Biochemist: How does a nanobody grip a site where exposed aromatic rings sit among acidic and basic side chains and a stretch of loop? It has to cover the greasy parts without leaving polar groups unpaired. The target is small ribosomal subunit protein bS16.

Its sequence is: MVVIRLARFGRKKRPFYRIVVTDSRKRRDSGWIESIGYYNPLTDPVTVKIDEERLNYWLGVGAKMSERVKKLSGK

The starting nanobody is: QVQLQESGGGLVQAGGSLRLSCAASGSIISKNTNGWYRQAPGKEREFVAAILVGGSTVYADSVKGRFTISRDNAKNTVYLQMNSLKPEDTAVYYCAVHERRRPGSDYWGQGTQVTVSS

Here is the predicted structure of the unmutated complex.
């Protein structure tokens, strides 16, 4: 199953997230298929960037969003 | 500055085969996700196949059983073997490397045309 989720980057105390398309049947340490955006909670205001064309493409082929991605995308 | 160059496209009859290659100018193939995408005129870019950092593969349903992605880390090259080609596979094929570093960079090739005649 293809899932769109957050992947944590950054160092301890400095979180940064990429919004990534993954195959949930593969090990998490295998990486992701494609990155479609990022979320930086450390900026004021917080930064959320989502490639809407790629998001819509993946949703159209049956990908599911995690709860956190649903909230960030407003869908 | 990394560059990707696709080759191996061309005109082929339905039922035929082609092998695409994607050569990278930097040593980035083994540490990142490598993907093949395609785009026909007037359509959005479609995912075709990926080989993940750990070596596992993912395929679009439309190509499963017909296409095989592989890579040769020593040659810094990714391949797409396309068998049992159909007219619907006609598109410009792009390879991509999805870099894992922050703030993450994607690298794309210039594309190679694949045309499948009936």
């Amino acid at each position: 199953m293809v899932v769109i989720r957050l992947a944590r980057f950054g160092r301890k105390k400095r979180p940064f997230y990429r919004i990534v398309v993954t195959d949930s049947r593969k090990r998490r340490d295998s990486g992701w298929i494609e990155s479609i955006g990022y979320y930086n909670p450390l900026t004021d205001p917080v930064t959320v960037k989502i490639d809407e064309e790629r998001l819509n493409y993946w949703l159209g082929v049956g990908a599911k969003m995690s709860e956190r991605v649903k909230k960030l995308s407003g869908k | 500055q990394v560059q990707l160059q696709e080759s191996g496209g061309g005109l082929v009859q339905a039922g035929g085969s082609l092998r695409l290659s994607c050569a990278a100018s930097g040593s980035i193939i083994s540490k990142n996700t490598n993907g093949w995408y395609r785009q026909a005129p007037g359509k959005e870019r479609e995912f075709v196949a990926a080989i993940l950092v750990g070596g596992s593969t993912v395929y679009a349903d439309s190509v499963k059983g017909r296409f095989t992605i592989s890579r040769d880390n020593a040659k810094n090259t990714v391949y797409l073997q396309m068998n049992s080609l159909k007219p619907e596979d006609t598109a410009v094929y792009y390879c991509a490397v999805h870099e894992r570093r922050r703030p993450g960079s994607d690298y794309w090739g210039q594309g190679t045309q694949v045309t499948v005649s009936s």

Structural biologist: All structures and binding effects here are model predictions, not experimental findings. Numbering is sequential along each chain, not an antibody scheme. At the start, the binder's framework meets target Glu34, Arg54, Tyr57 and Trp58. CDR1 and CDR2 lie along target Lys26, Ser30, Trp32 and Ile33, and CDR3 reaches target Arg18.

Biochemist: True or false: T33I, V53L, R100L and R102M together cost some binding.

Structural biologist: True, the predicted loss is large. Binder Thr33 hydrogen-bonds to the backbone of target Trp32, which isoleucine's side chain cannot do, and binder Arg100 rests against that tryptophan. No reliable pose emerges, so blaming either mutation is a guess.

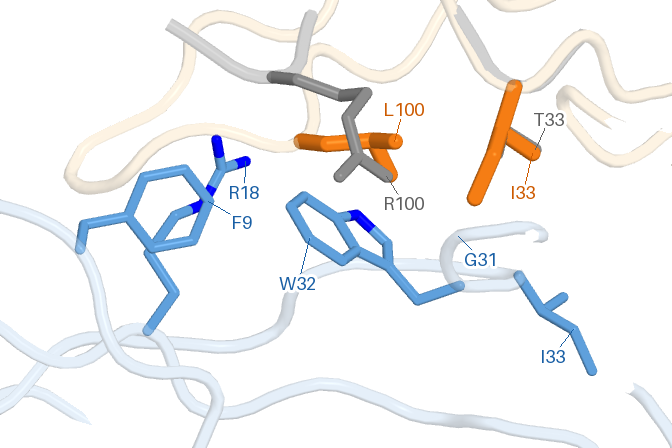
R100L and T33I overlaid on the earlier pose near target Trp32, with old side chains gray, new ones orange and target residues blue. These views use one predicted model apiece and draw its polar contacts as dashes; the text follows the consensus of the predictions, so the two can differ.

Biochemist: Is the binder worse after T33D and H98E?

Structural biologist: Yes, it is predicted to be far worse, with no dependable pose. Binder His98 lies against target Glu34, and binder Thr33 against target Trp32 and Ile33. The new carboxylates would plausibly face charge repulsion and a greasy surface, respectively.

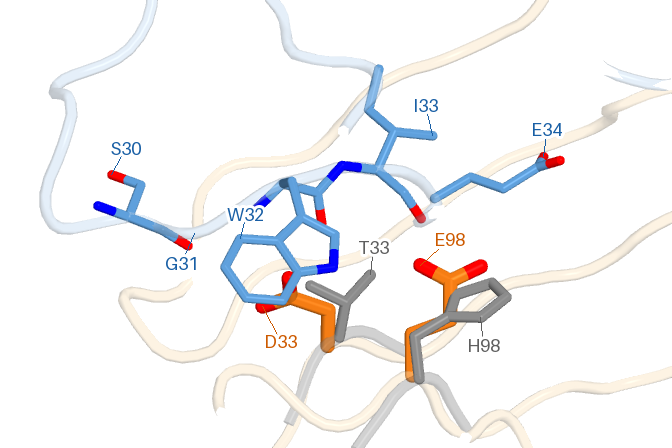
H98E and T33D overlaid on the earlier pose near target Trp32, Ile33 and Glu34.

Biochemist: Where does the G104K, D106Y variant stand against the starting design?

Structural biologist: Behind it in predicted binding. In CDR3, Lys104 only grazes target Arg18, as glycine does. Tyr106 replaces a marginal aspartate, bonding to the target's Ile33 backbone and touching Glu34. But binder Thr33 loses target Ile33, and binder Thr57 its bond to target Lys26, which may outweigh the gains.

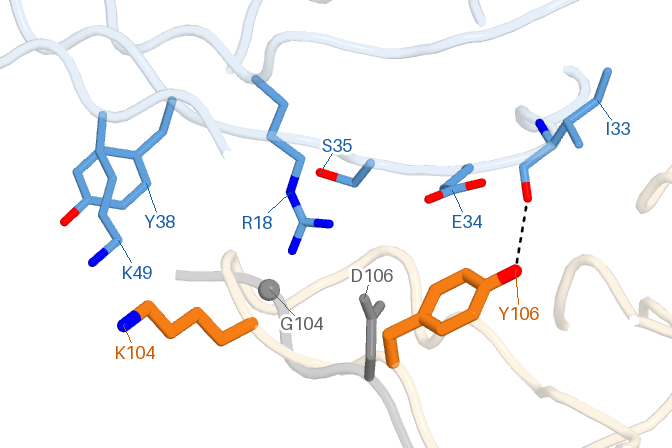
D106Y and G104K near target Arg18, Ile33 and Glu34.

Biochemist: True or false: H98R, E99V and R102K weaken binding.

Structural biologist: True, the model has it falling sharply. Binder His98 contacts target Glu34, binder Glu99 bonds through its backbone to target Arg18, and binder Arg102 has no steady partner. Arginine beside a glutamate sounds attractive, but with no trustworthy pose the cause stays open.

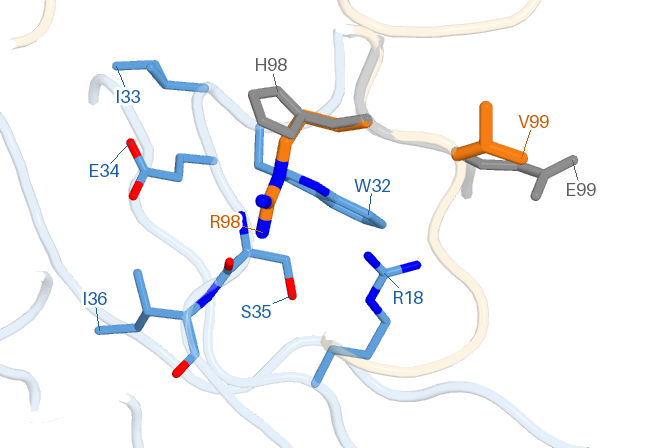
H98R and E99V overlaid on the earlier pose near target Arg18 and Glu34.

Biochemist: Do L52D and E99D make a worse binder?

Structural biologist: Yes, far worse by prediction, and its placement is uncertain. Leu52 in CDR2 nestles against target Lys26, Ser30 and Ile33. Burying a charge there is probably costly, though the shortening of binder Glu99 may contribute.

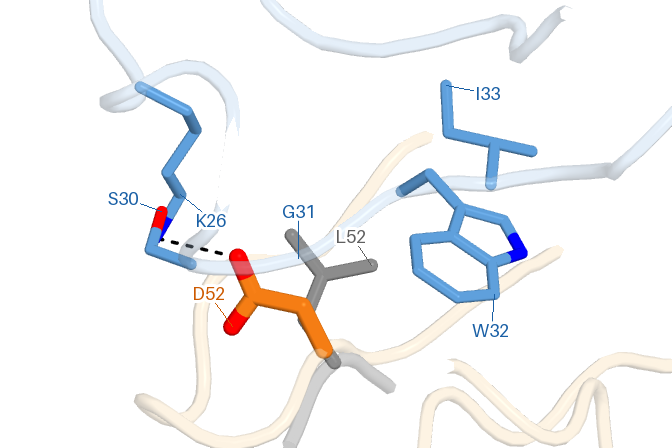
L52D near target Lys26, Ser30 and Ile33.

Biochemist: Where do V53R, R100Y and R101S put the design?

Structural biologist: Ahead in predicted binding, so this becomes the current lead. Binder Tyr100 gives up arginine's backbone bond to target Arg18 but covers target Phe9 as well as Trp32, a likely good match of rings. The backbones of binder Ser101 and Pro103 now bond to Arg18. Binder Arg53 keeps valine's backbone bond to target Ser30 and adds contact with Gly31, while binder Gly54 also bonds to that serine.

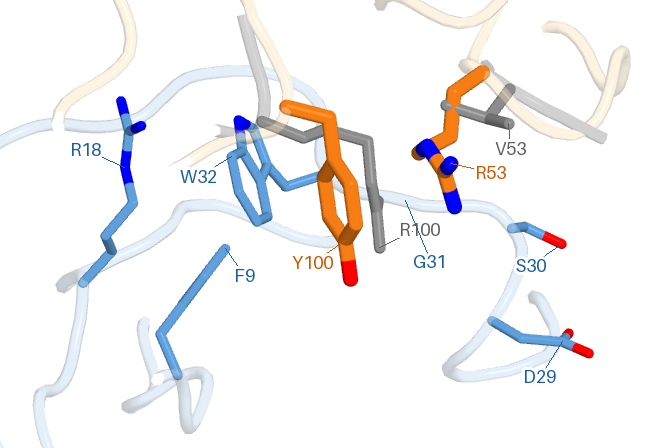
R100Y and V53R near target Phe9, Ser30, Gly31 and Trp32.

Biochemist: True or false: L52F, G54Q and S56W cost the current lead some binding.

Structural biologist: True, modelled binding drops. Binder Phe52 adds target Gly31, and binder Trp56 meets target Lys26 as serine does. Yet binder positions 53 and 54 both lose their backbone bonds to target Ser30, suggesting that the added bulk displaces CDR2.

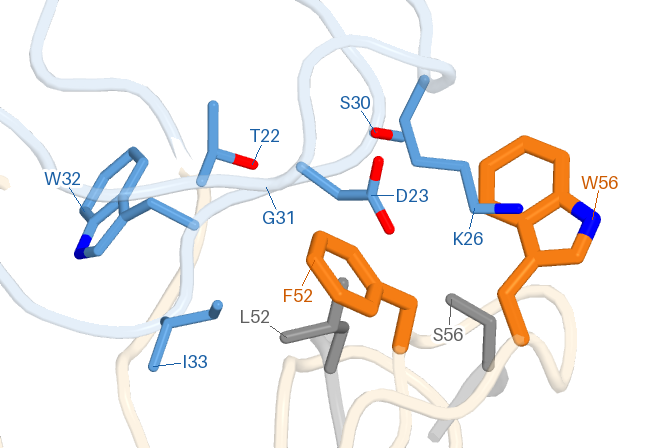
L52F and S56W near target Lys26, Ser30 and Gly31.

Biochemist: Is it worse with A50K, R53D, G54N and E99P?

Structural biologist: Yes, computed binding is much worse, and no pose is convincing. Binder Ala50 just brushes target Ile33, so lysine may crowd a charge against it. Both CDR2 residues bonded to target Ser30 change too, and proline constrains CDR3. These effects cannot be separated.

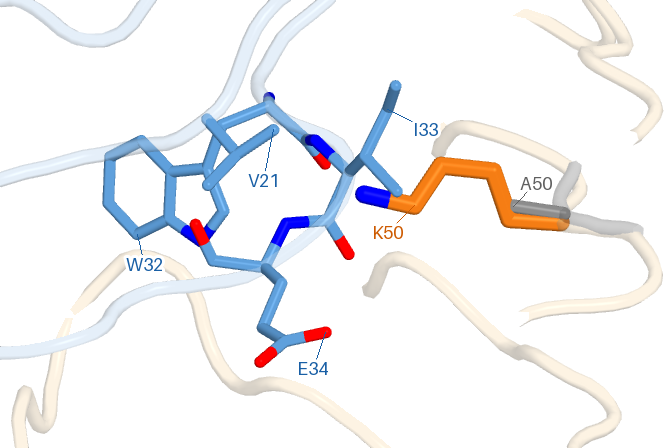
A50K overlaid on the earlier pose near target Val21 and Ile33.

Biochemist: How does T33F, R53F, G54R and Y100I compare with the current lead?

Structural biologist: Far behind in the prediction, without a settled pose. Phenylalanine lacks the hydroxyl of binder Thr33, next to the target's Trp32 backbone, and isoleucine lacks the ring that binder Tyr100 lays on target Phe9 and Trp32. Either could matter, as could the CDR2 mutations.

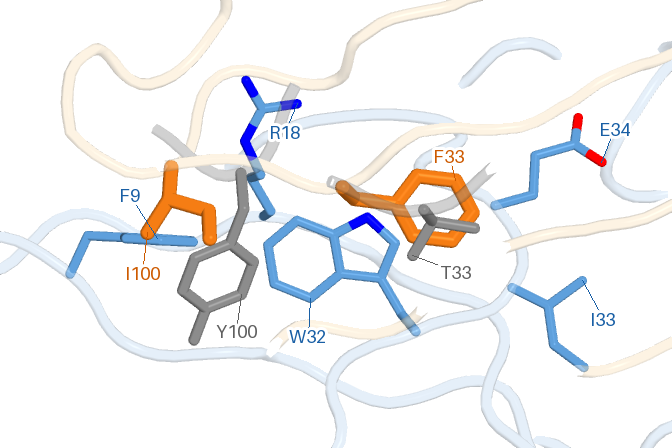
Y100I and T33F near target Phe9, Trp32 and Ile33.

Biochemist: True or false: T33I, V58G, E99Y and Y100E reduce binding.

Structural biologist: True, a large loss is expected. The pose is unresolved, so I can only infer why: the binder loses its Thr33 hydroxyl, removes the Val58 side chain from target Ile33, and offers target Phe9 and Trp32 a charge in place of a ring.

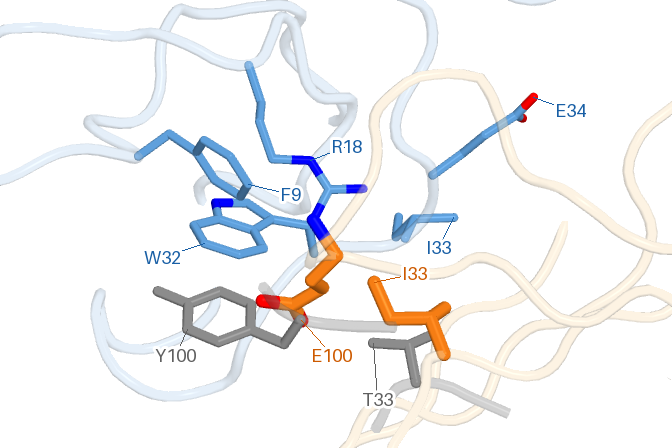
Y100E and T33I near target Phe9, Trp32 and Ile33.

Biochemist: Is the binder worse after S30E and P103R?

Structural biologist: No, it is predicted to bind better and becomes the current lead. Binder position 30 has no steady contact before or after, and binder Arg103 only skims target Arg18, losing proline's backbone bond. Binder Arg53 gains a bond to the target's Asp29 backbone and packing against target Ser30. The benefit may be indirect, as the mutated residues' own contacts don't explain it.

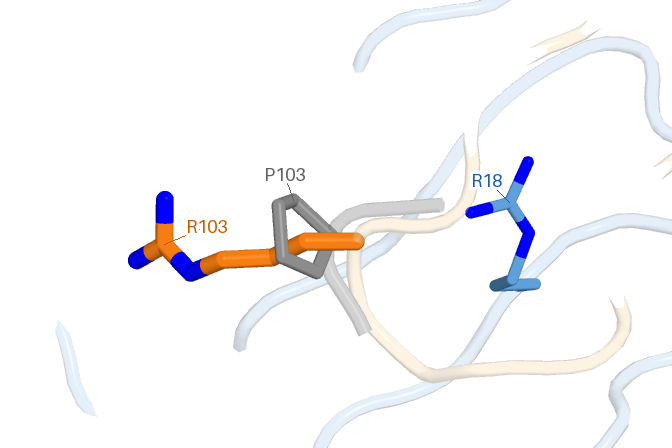
P103R near target Arg18.

Biochemist: Where does the T33R, L52N, E99S, R103K variant stand?

Structural biologist: Far behind, as computed, with no credible pose. Binder Thr33 and Leu52 both touch target Ile33, which probably suits neither a long charged side chain nor a polar amide. The two CDR3 mutations replace residues with only glancing contacts.

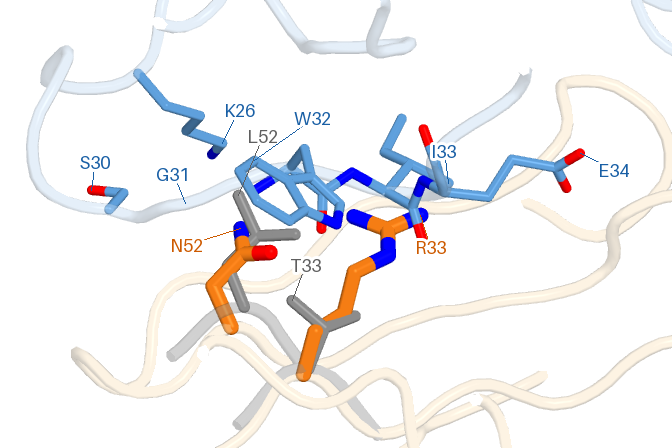
T33R and L52N overlaid on the earlier pose near target Ser30, Trp32 and Ile33.

Biochemist: True or false: S56G, H98L, Y100R and S101V cost binding.

Structural biologist: True, a great deal by prediction. Binder Arg100 keeps target Trp32 but leaves Phe9 for Asp29. Binder Val101 lacks serine's backbone bond to target Arg18, and binder Gly56 hardly reaches target Lys26, although binder Leu98 still meets target Glu34. Several losses seem to add up.

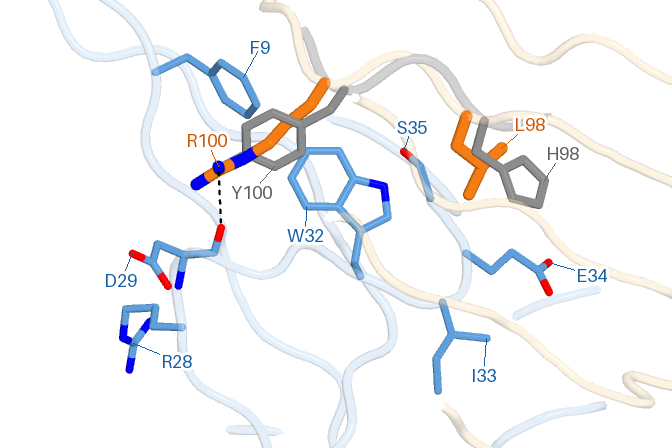
Y100R and H98L near target Phe9, Asp29, Trp32 and Glu34.

Biochemist: Do V58L, R102T and G104S leave it worse?

Structural biologist: Yes, far worse in the model. In the current lead, binder Arg102 lies on target Phe9 and Phe16 and bonds through its backbone to target Arg18; threonine keeps only the packing. Binder Ser104 still bonds to Arg18, and binder Leu58 touches target Asp23 as well as Ile33. Such modest changes don't account for so large a drop.

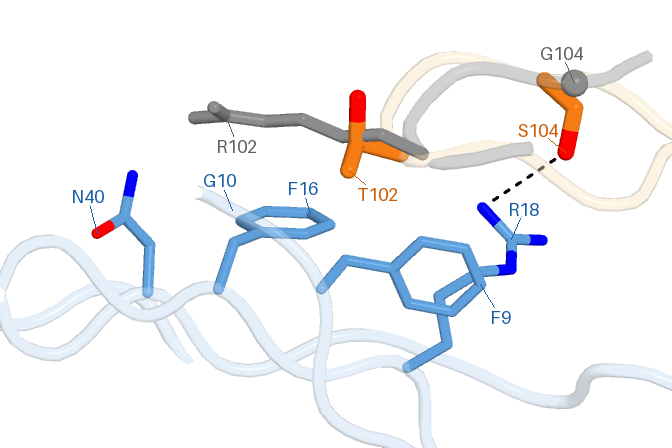
R102T and G104S near target Phe9, Phe16 and Arg18.

Biochemist: Where do L52T and S56T place it?

Structural biologist: Far behind in expected binding. Binder Thr56 preserves the contact with target Lys26, but binder Thr52 loses leucine's packing on target Lys26, Ser30 and Ile33, and binder Arg53 loses its backbone bond to that serine. Threonine looks too short to fill the space.

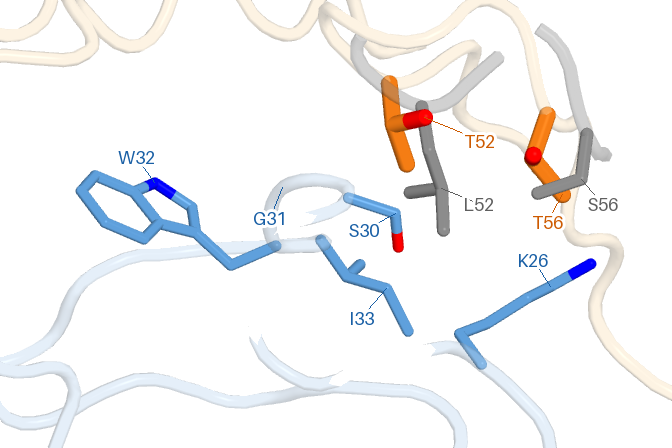
L52T and S56T near target Lys26, Ser30 and Ile33.

Biochemist: True or false: L52F with V58G weakens binding.

Structural biologist: True, predicted binding declines. Binder Phe52 adds target Gly31 and Trp32 to leucine's contacts, but binder positions 58 and 33 both let go of target Ile33, and framework Tyr37 loses its bond to target Glu34. A bigger ring apparently does not compensate, and may itself shift the fit.

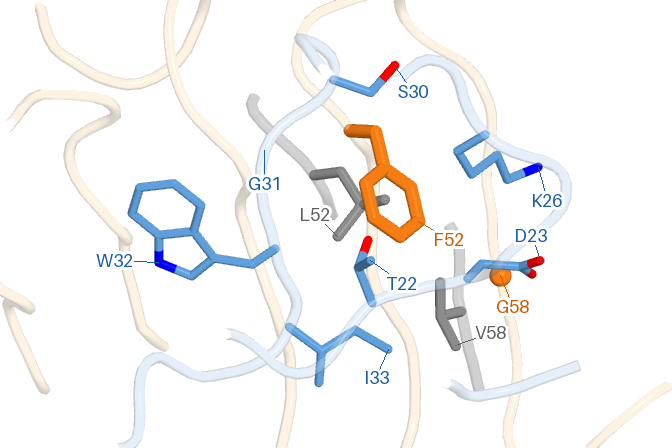
L52F and V58G near target Gly31, Trp32 and Ile33.

Biochemist: Is it a worse binder with S56R, Y100F and S101A?

Structural biologist: Yes, the model ranks it lower. Binder Arg56 brings a positive charge next to target Lys26, and binder Phe100, lacking the hydroxyl, keeps target Gly31 and Trp32 but loses Phe9. Either may hurt. Binder Ala101 retains the backbone bond to target Arg18.

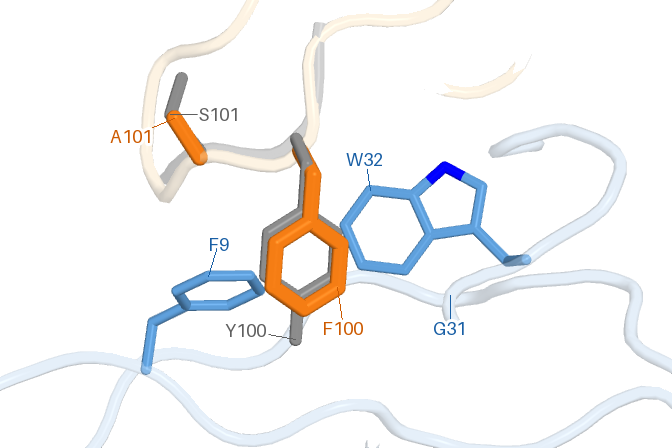
Y100F and S101A near target Phe9, Gly31 and Trp32.

Biochemist: Where does the I28T, G54N, S101G, S105K variant stand?

Structural biologist: Ahead by prediction, making it the current lead. Binder Asn54 keeps glycine's backbone bond to target Ser30 and now packs against it too, though binder Arg53 loses its bond to target Asp29. Binder Gly101 holds target Arg18 without needing a side chain. Binder positions 28 and 105 have no steady contact either way. The extra packing may help, but no mutation is isolated.

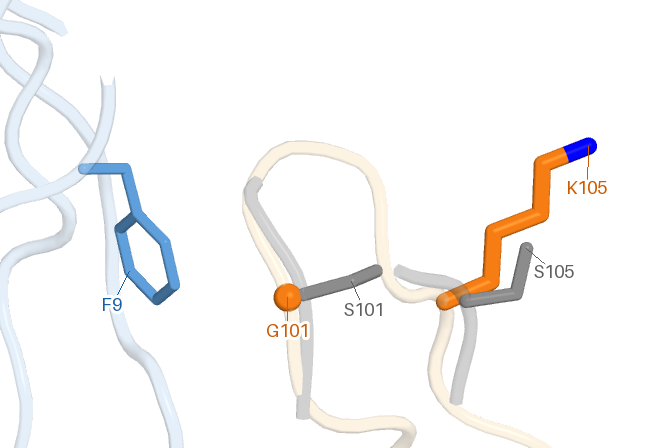
S101G and S105K with target Phe9.

Biochemist: True or false: T57Q, G101E and R102L cost binding.

Structural biologist: True, computed binding falls, and the contacts don't show why. Binder Gln57 and Glu101 keep the backbone bonds to target Lys26 and Arg18, respectively, and binder Leu102 still covers target Phe9 and Phe16.

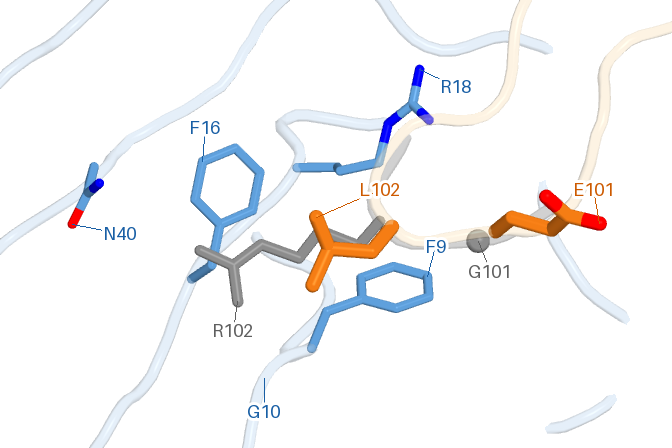
R102L and G101E near target Phe9, Phe16 and Arg18.

Biochemist: Which design comes out best overall?

Structural biologist: The current lead, carrying I28T, S30E, V53R, G54N, R100Y, R101G, P103R and S105K relative to the start. It is predicted to bind far better than the starting design, with a confidently modelled interface.

Its sequence is: QVQLQESGGGLVQAGGSLRLSCAASGSTIEKNTNGWYRQAPGKEREFVAAILRNGSTVYADSVKGRFTISRDNAKNTVYLQMNSLKPEDTAVYYCAVHEYGRRGKDYWGQGTQVTVSS

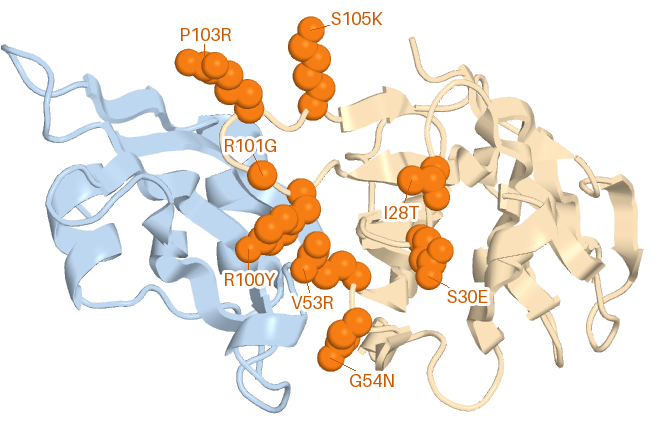
The final complex, with the target pale blue, the binder pale orange and side chains that differ from the start as orange spheres.

Biochemist: So what does this target want from a binder?

Structural biologist: The predictions favor a close fit around target Trp32 and Ile33: a small hydrogen-bonding threonine at binder position 33, leucine at 52 and valine at 58. They favor tyrosine at binder position 100 across target Phe9 and Trp32, with binder Arg102 over target Phe9 and Phe16.

Much of the polar recognition uses the binder's backbone: Arg53 and Asn54 to target Ser30, Thr57 to target Lys26, and Gly101 and Gly104 to target Arg18. Binder Tyr37 and His98 meet target Glu34, while framework Phe47, never mutated here, covers target Ile33, Tyr57 and Trp58.

The predictions disfavor replacing binder Thr33, putting polar or bulkier residues at 52, giving up the tyrosine at 100, and adding like charges beside target Lys26 or Glu34. Because the mutations come in groups, each of these preferences remains an inference.